A glutamine on the helix of the RNA-binding protein Hfq lay at the centre of the site examined here, with nonpolar side chains beside it and a β-strand nearby. The target was Hfq from the Terrabacteria group, and the binder was a 66-residue miniprotein. All structures and binding outcomes were computed, and none was tested by experiment.

Target sequence: MARTPTNLQDAVLNQIRKGNIPVTVYLVNGVQLKGVIRAFDNFTVMLEHEGKQLMVYKHAISTVSPMRPVNYLPASANAEQRRPAPAEGPGGG

Starting binder sequence: PYYIRIRGRRVRVEPEPDGLILTVENLDRRLFRAILRRFRNYFIIELPVRRGGKNYAMLILRRIPQ

Modelled complex:
């Protein structure tokens, strides 16, 4: 049962943040940033990249891809029978 | 939830209040770019998910406030 907030994306971002799971952030301009998410809100993501804090606007981000698995399944009970697991993501997957 | 076709591929769509959850088998670069073009103004989290020994891509899309 999804005891997630009304916004699954925020729930997953929060799990990534709390777990210190490294991410690759793909910017719309083609740049890739690797680091750990330290904070976020509706407009921004605060990324620790190589020991420095970078504030990145979400509209400058194409995709966020965690480098380790994220346990999001407690919130996706109604979808899991048909569509679990990504195949090959842009993050080398 | 419903299904749409993007470049002939079936994509599962689960609506959310301010976004969508897309699930696809065997996401490749060509399909991913097509998804990005169709869902402009979205911030995306891509999750590799494994189930039943198969790999899927779960894309969690939310509209970017302007």
């Amino acid at each position: 049962m999804a005891r997630t907030p009304t916004n699954l994306q925020d729930a997953v971002l929060n799990q990534i943040r709390k777990g210190n799971i490294p991410v690759t952030v793909y910017l719309v301009n083609g740049v890739q940033l690797k680091g750990v998410i330290r904070a976020f809100d509706n407009f921004t993501v605060m990324l620790e990249h190589e020991g420095k804090q970078l504030m990145v606007y979400k509209h400058a981000i194409s995709t966020v891809s965690p480098m380790r698995p994220v346990n999001y399944l407690p919130a996706s009970a109604n979808a899991e029978q048909r569509r679990p697991a990504p195949a090959e993501g842009p993050g080398g997957g | 939830p419903y299904y749409i076709r993007i470049r002939g591929r079936r994509v599962r769509v689960e609506p959310e209040p301010d976004g969508l959850i897309l699930t696809v088998e065997n996401l490749d670069r060509r399909l991913f770019r097509a998804i990005l073009r169709r869902f402009r103004n979205y911030f995306i989290i891509e999750l590799p998910v494994r189930r039943g020994g198969k790999n899927y891509a779960m894309l969690i899309l939310r509209r970017i406030p302007q």

In the starting model, the glutamine, target Q9, formed hydrogen bonds with the backbone of binder F43 and I60. The binder's fourth strand paired with the target strand at V64, while binder I21, I45, L47 and I60 covered a nonpolar surface that included target L8, V12 and L13. Each variant carried one binder substitution and was compared with the working design, the best one obtained up to that point.

The first variant, I44Q, left the modelled interaction essentially unchanged. In the fourth strand, isoleucine had rested against target T63 and paired through its backbone with V64. Glutamine preserved this arrangement and, in a shifted pose, added hydrogen bonds to T63 and the S62 backbone. The extra polar contacts brought no net gain, and the starting sequence remained the working design.

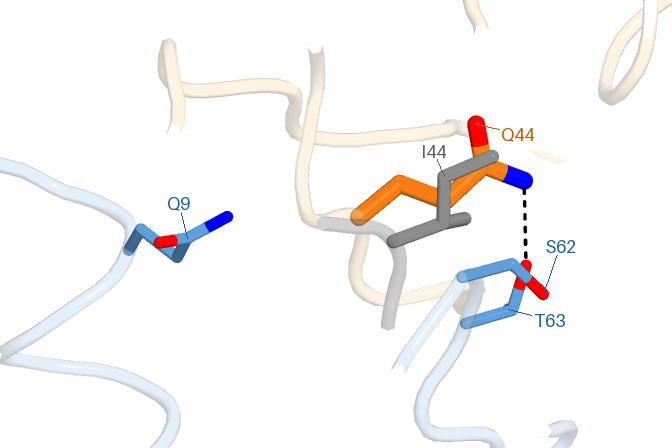
Binder I44Q near target Q9, S62 and T63, with the old side chain in gray, the new one in orange and target residues in blue. Each close-up shows one of several predicted models, with close polar atoms joined by dashes; the text follows the consensus of the predictions, so the two can differ.

With A57G, in the fifth strand, the modelled interaction became stronger. Neither alanine nor glycine touched the target consistently, so direct contacts did not explain the gain. The pose shifted, and the greater backbone freedom of glycine may have let the binder settle differently. This variant became the working design.

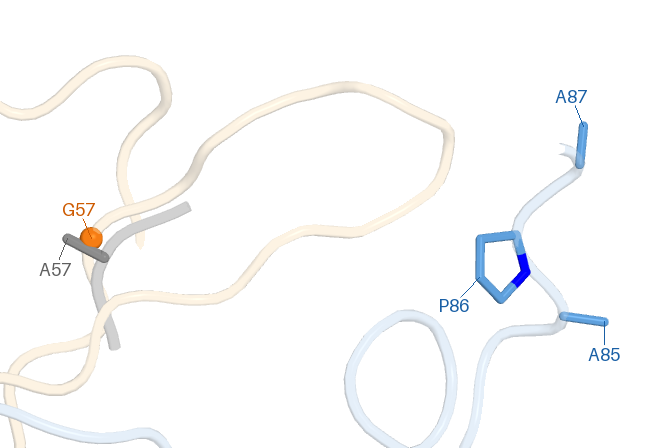
Binder A57G with target A85, P86 and A87.

E46V made the binder far less likely to bind, by the model. Valine maintained the fourth strand's backbone pairing with target V64 and leaned against T63, but could not reproduce the glutamate's hydrogen bond to S65. Although valine generally suits a β-strand, this position appeared to need a polar partner for the serine hydroxyl.

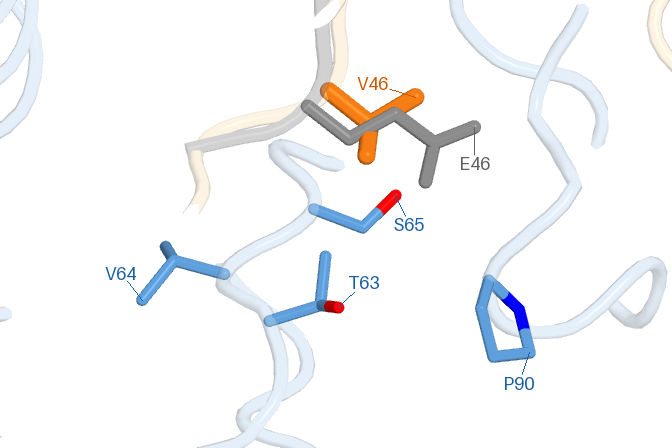
Binder E46V with target T63, V64, S65 and P90.

Substituting F43T weakened the modelled interaction. The phenylalanine ring, also in the fourth strand, had nestled among target Q9, L13, K58, I61 and V64. Threonine kept the backbone bond to Q9 and added one to the backbone of K58, but of the ring's packing only that with I61 survived. Binder R62 also exchanged a hydrogen bond to target N7 for contact with Q9. The new polar bond apparently could not repay the lost nonpolar surface.

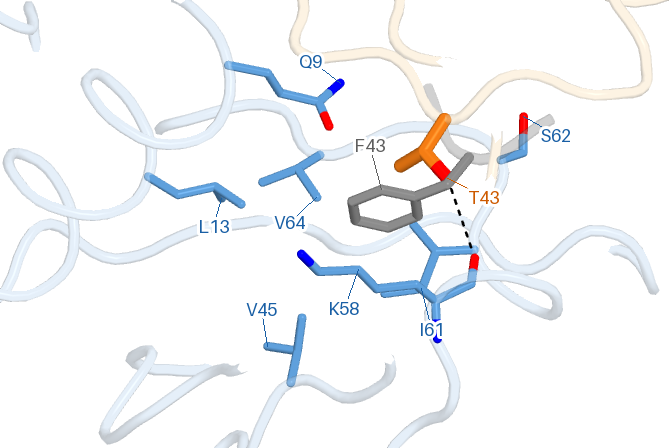
Binder F43T among target Q9, L13, V45, K58, I61, S62 and V64.

For F43S, the modelled interaction was much weaker, and the binder could not be placed reliably on the target. Serine lacks both the ring and the methyl group of threonine, so it probably offered too little to fill the recess around target L13, I61 and V64.

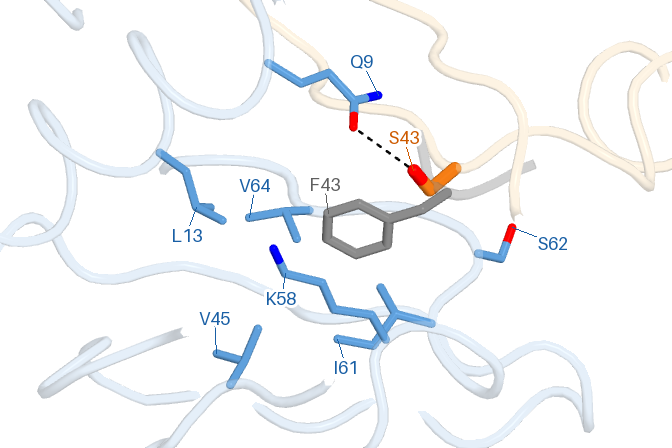
Binder F43S among target Q9, L13, V45, K58, I61, S62 and V64.

The loop substitution L27A lowered the predicted likelihood of binding. Neither residue made lasting contact with the target, yet hydrogen bonds disappeared elsewhere, between the backbones of binder I44 and target S62 and between binder R62 and target N7. The leucine may therefore have supported the binder's own fold.

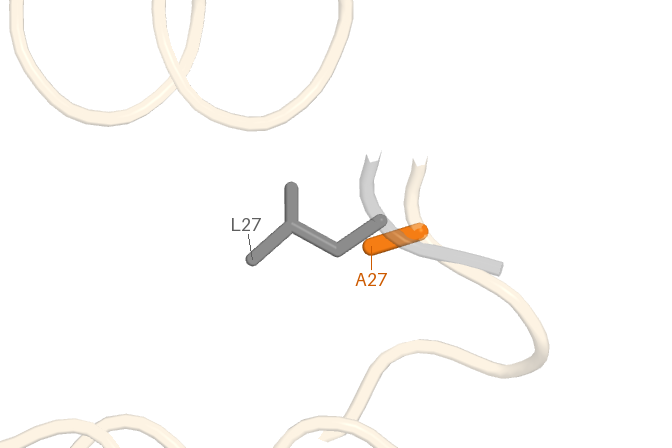
Binder L27A, with no target residue close enough to be drawn.

The F43E variant was far less likely to bind, according to the model, and yielded no dependable pose. It placed a carboxylate where the ring had met largely nonpolar groups. Burying a charge is costly, and the nearby target K58 evidently did not compensate. Phenylalanine was retained.

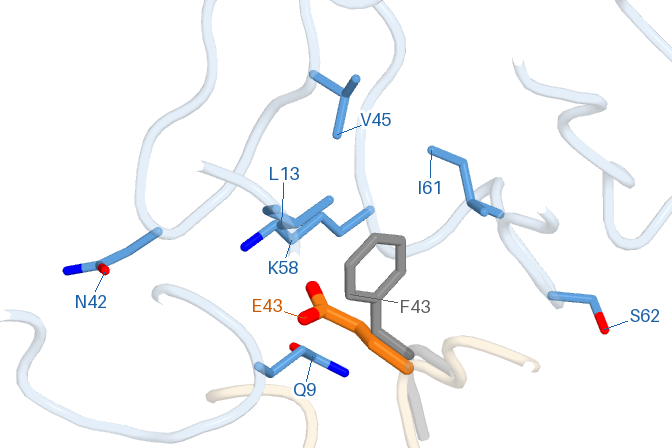
The F43E variant laid onto the earlier design's pose, with target Q9, L13, N42, V45, K58, I61 and S62.

In the binder's helix, F32Q gave a weaker modelled interaction. Phenylalanine had lain against target T63, whereas glutamine found no stable partner. The pose moved, and binder I44, E46 and R62 lost their hydrogen bonds to target S62, S65 and N7, respectively. The ring may have braced the binder against the target strand.

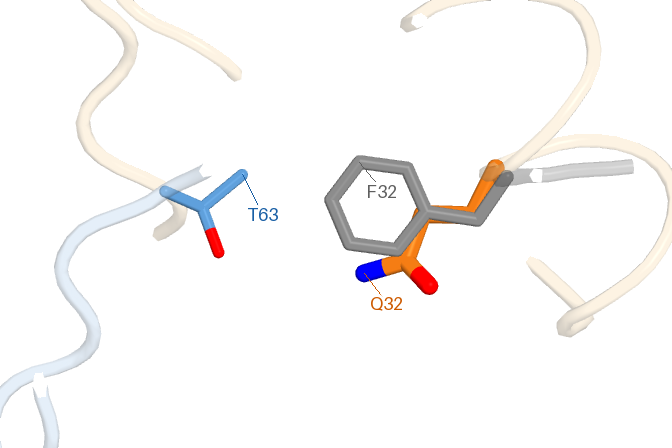
Binder F32Q beside target T63.

I44L sharply weakened the modelled interaction. Like isoleucine, leucine paired with the backbone of target S62 and V64 and touched T63, and the only contact lost was between binder R62 and target N7. This hardly accounted for so large an effect. Since glutamine had been tolerated in the starting design, a simple requirement for β-branching did not explain it either.

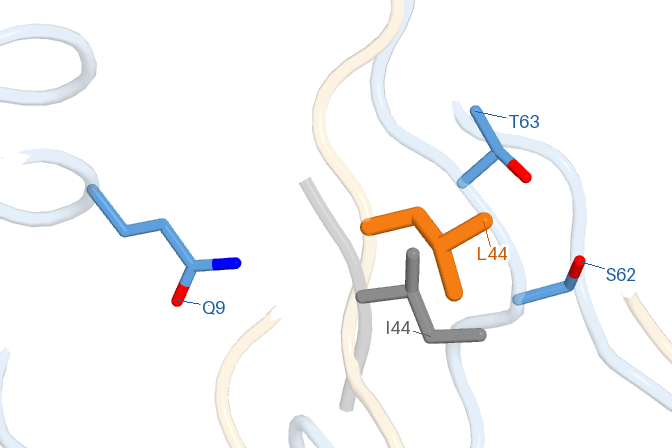
Binder I44L with target Q9, S62 and T63.

I64A, in the binder's C-terminal loop, strengthened the modelled interaction. Alanine still touched target H59, as isoleucine had. Further away, binder F32 and L36 gained contacts with G89 and P90 in the target's tail, although the hydrogen bond from binder R62 to target N7 was lost. The smaller side chain seemed sufficient beside H59, but how it favored the tail contacts was unclear. The working design now carried A57G+I64A.

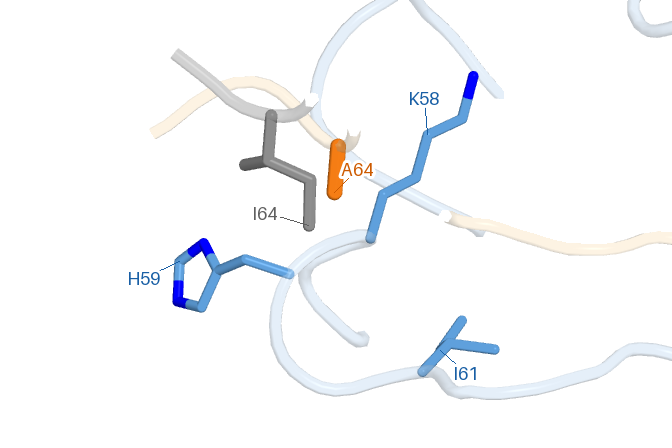
Binder I64A with target K58, H59 and I61.

On this new background, L27A again made binding less likely, by the model. Leucine had only grazed target E88, and alanine made no persistent contact. Binder F32 and L36 lost their hold on target G89 and P90, consistent with an indirect role for the leucine in positioning the neighboring helix.

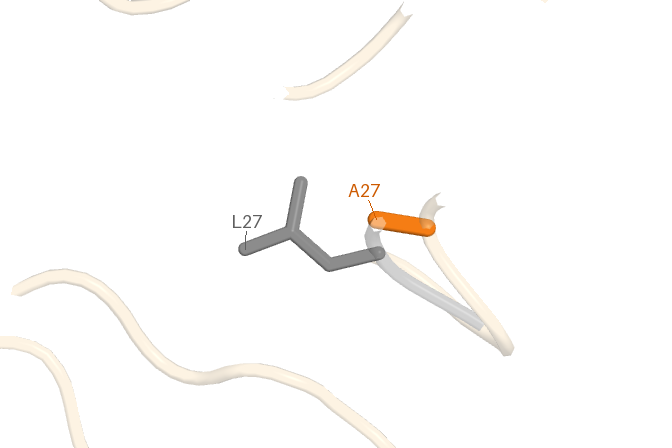
Binder L27A in the A57G+I64A background, with no target residue near enough to be drawn.

A weaker modelled interaction followed R12F, in the second strand. The arginine had touched target A79 in the starting model, but had no regular partner in the working design, and phenylalanine found none. Binder F32 and L36 again parted from the target's tail. Local contacts did not explain the decline, which may have reflected the loss of a surface charge.

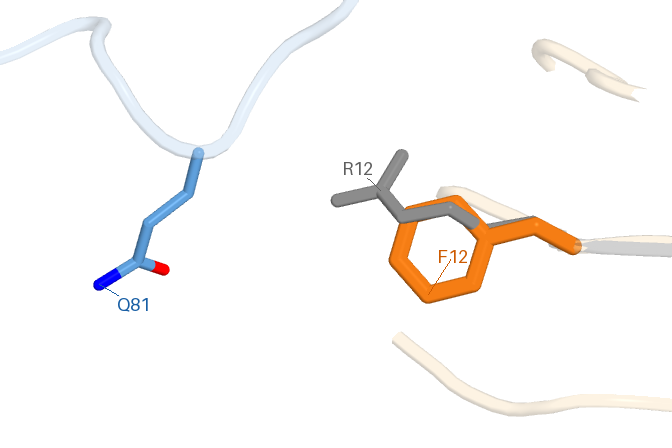
Binder R12F near target Q81, with the old binder laid onto the new pose.

With I60T, the predicted likelihood of binding fell steeply. Isoleucine, in the fifth strand, had covered target L8, Q9 and V12. Threonine kept the contacts with L8 and Q9 and added a hydrogen bond to Q9, but no longer reached V12. Binder E16 also gained packing and a hydrogen bond with target L8. These additions seemed a poor exchange for nonpolar coverage of the target helix.

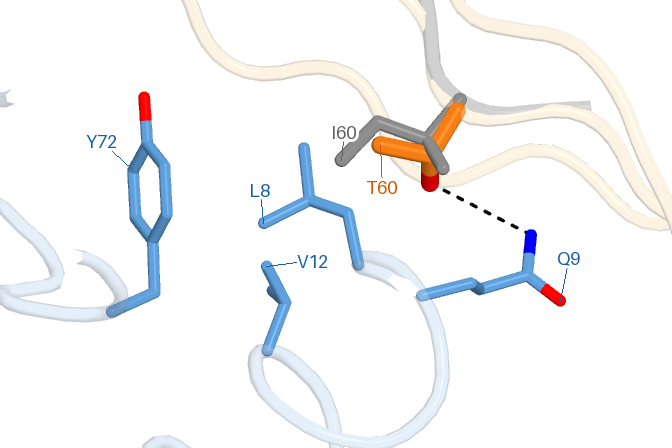
Binder I60T with target L8, Q9, V12 and Y72.

The helix substitution R29Y left the modelled interaction much weaker. Arginine had brushed E88, G89, G91 and G93 of the target's tail. Tyrosine instead lay against target Y26 and hydrogen-bonded to target Q32, while binder F32 and L36 lost contact with G89 and P90. A flexible, positive side chain may have better suited the stretch around the acidic E88.

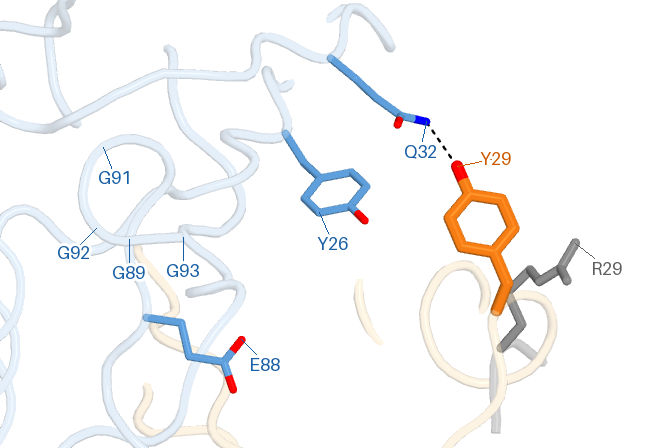
Binder R29Y with target Y26, Q32, E88, G89, G91, G92 and G93.

L61A made little difference to the modelled interaction. Both leucine and alanine made only glancing contact with target Q9 from the fifth strand, although binder F32 lost its contact with target T63. The bulk of leucine appeared dispensable, but its removal offered no advantage and was not carried forward.

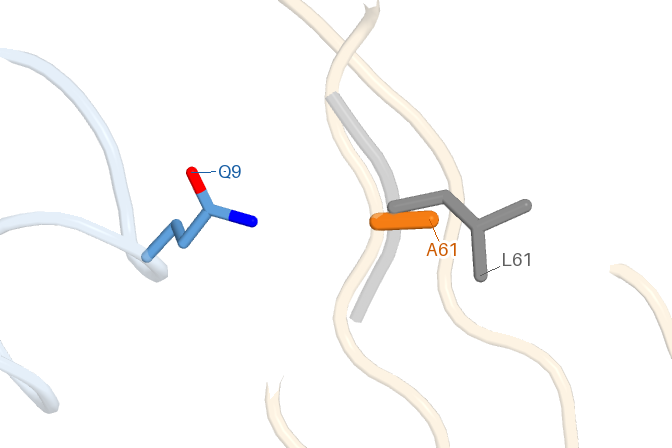
Binder L61A beside target Q9.

At the same position, L61N was far less likely to bind, by the model, and no credible pose emerged. The leucine's marginal contact with target Q9 could not explain this. Given that alanine was tolerated, polarity or backbone preference was a likelier cause than size, since asparagine sits poorly in nonpolar surroundings and in many β-strands.

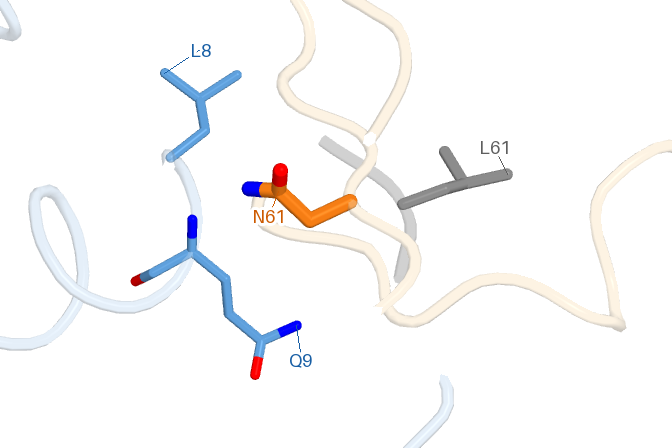
Binder L61N with target L8 and Q9.

L27Y weakened the modelled interaction considerably. Tyrosine did not keep even the leucine's faint contact with target E88, the pose shifted, and binder F32 and L36 separated from target G89 and P90. With both a smaller and a larger residue disfavored, this loop position seemed to depend on the fit of leucine within the binder.

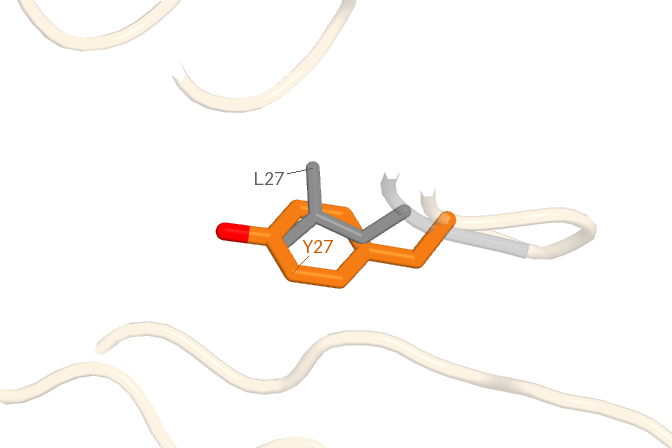
Binder L27Y, with the old binder laid onto the new pose and no target residue close enough to be drawn.

For F32I, the model made binding much less likely. In the working design the ring spanned target T63, E88, G89 and P90, whereas isoleucine only skimmed T63. In the altered pose, binder L36 moved from target P90 to S62, and binder R29 and E46 came against target Y26 and S65. Together with F32Q, this suggested that the broad aromatic face mattered more than hydrophobicity alone.

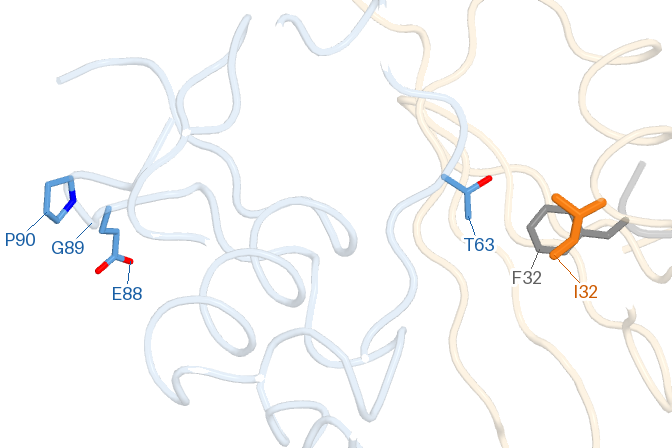
Binder F32I with target T63, E88, G89 and P90.

The best design overall was A57G+I64A, whose modelled interaction was far stronger than that of the starting binder. Its confidently predicted interface retained the strand pairing and the contacts around target Q9. It also extended along the target's tail, where binder R50 paired with the backbone of E80, binder P48, R50 and N55 met R82, and binder F32, R33 and L36 met P90.

Final binder sequence: PYYIRIRGRRVRVEPEPDGLILTVENLDRRLFRAILRRFRNYFIIELPVRRGGKNYGMLILRRAPQ

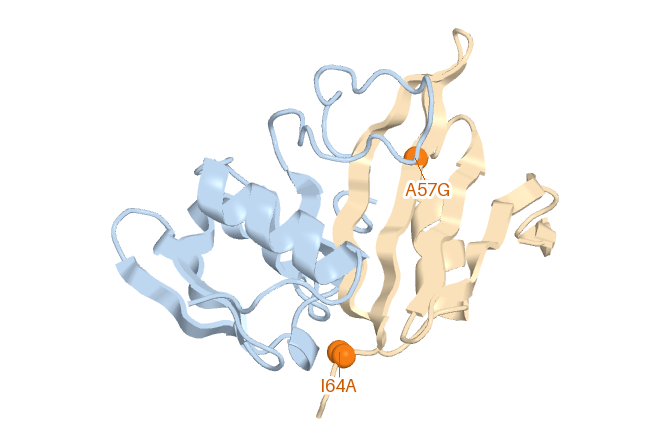
The final complex, with the target in pale blue, the binder in pale orange and the side chains that differ from the start as orange spheres.

Taken together, the predictions favored a binder that paired a strand with target S62 and V64, hydrogen-bonded to Q9 through its backbone, and covered the adjacent nonpolar surface. On the binder, this meant phenylalanine at 43 for the recess by target L13, I61 and V64, isoleucine at 60 to reach target V12, glutamate at 46 for target S65, and an aromatic ring at 32 between target T63 and the tail. Isoleucine or glutamine served at 44, where leucine did not. The predictions also favored small residues at binder positions 57 and 64, leucine at 27, arginine at 12 and 29, and a nonpolar residue at 61, although most of these made little direct contact. They disfavored small, polar or charged replacements at the nonpolar anchors, even when these added hydrogen bonds, and most changes that released the target's glycine-rich tail.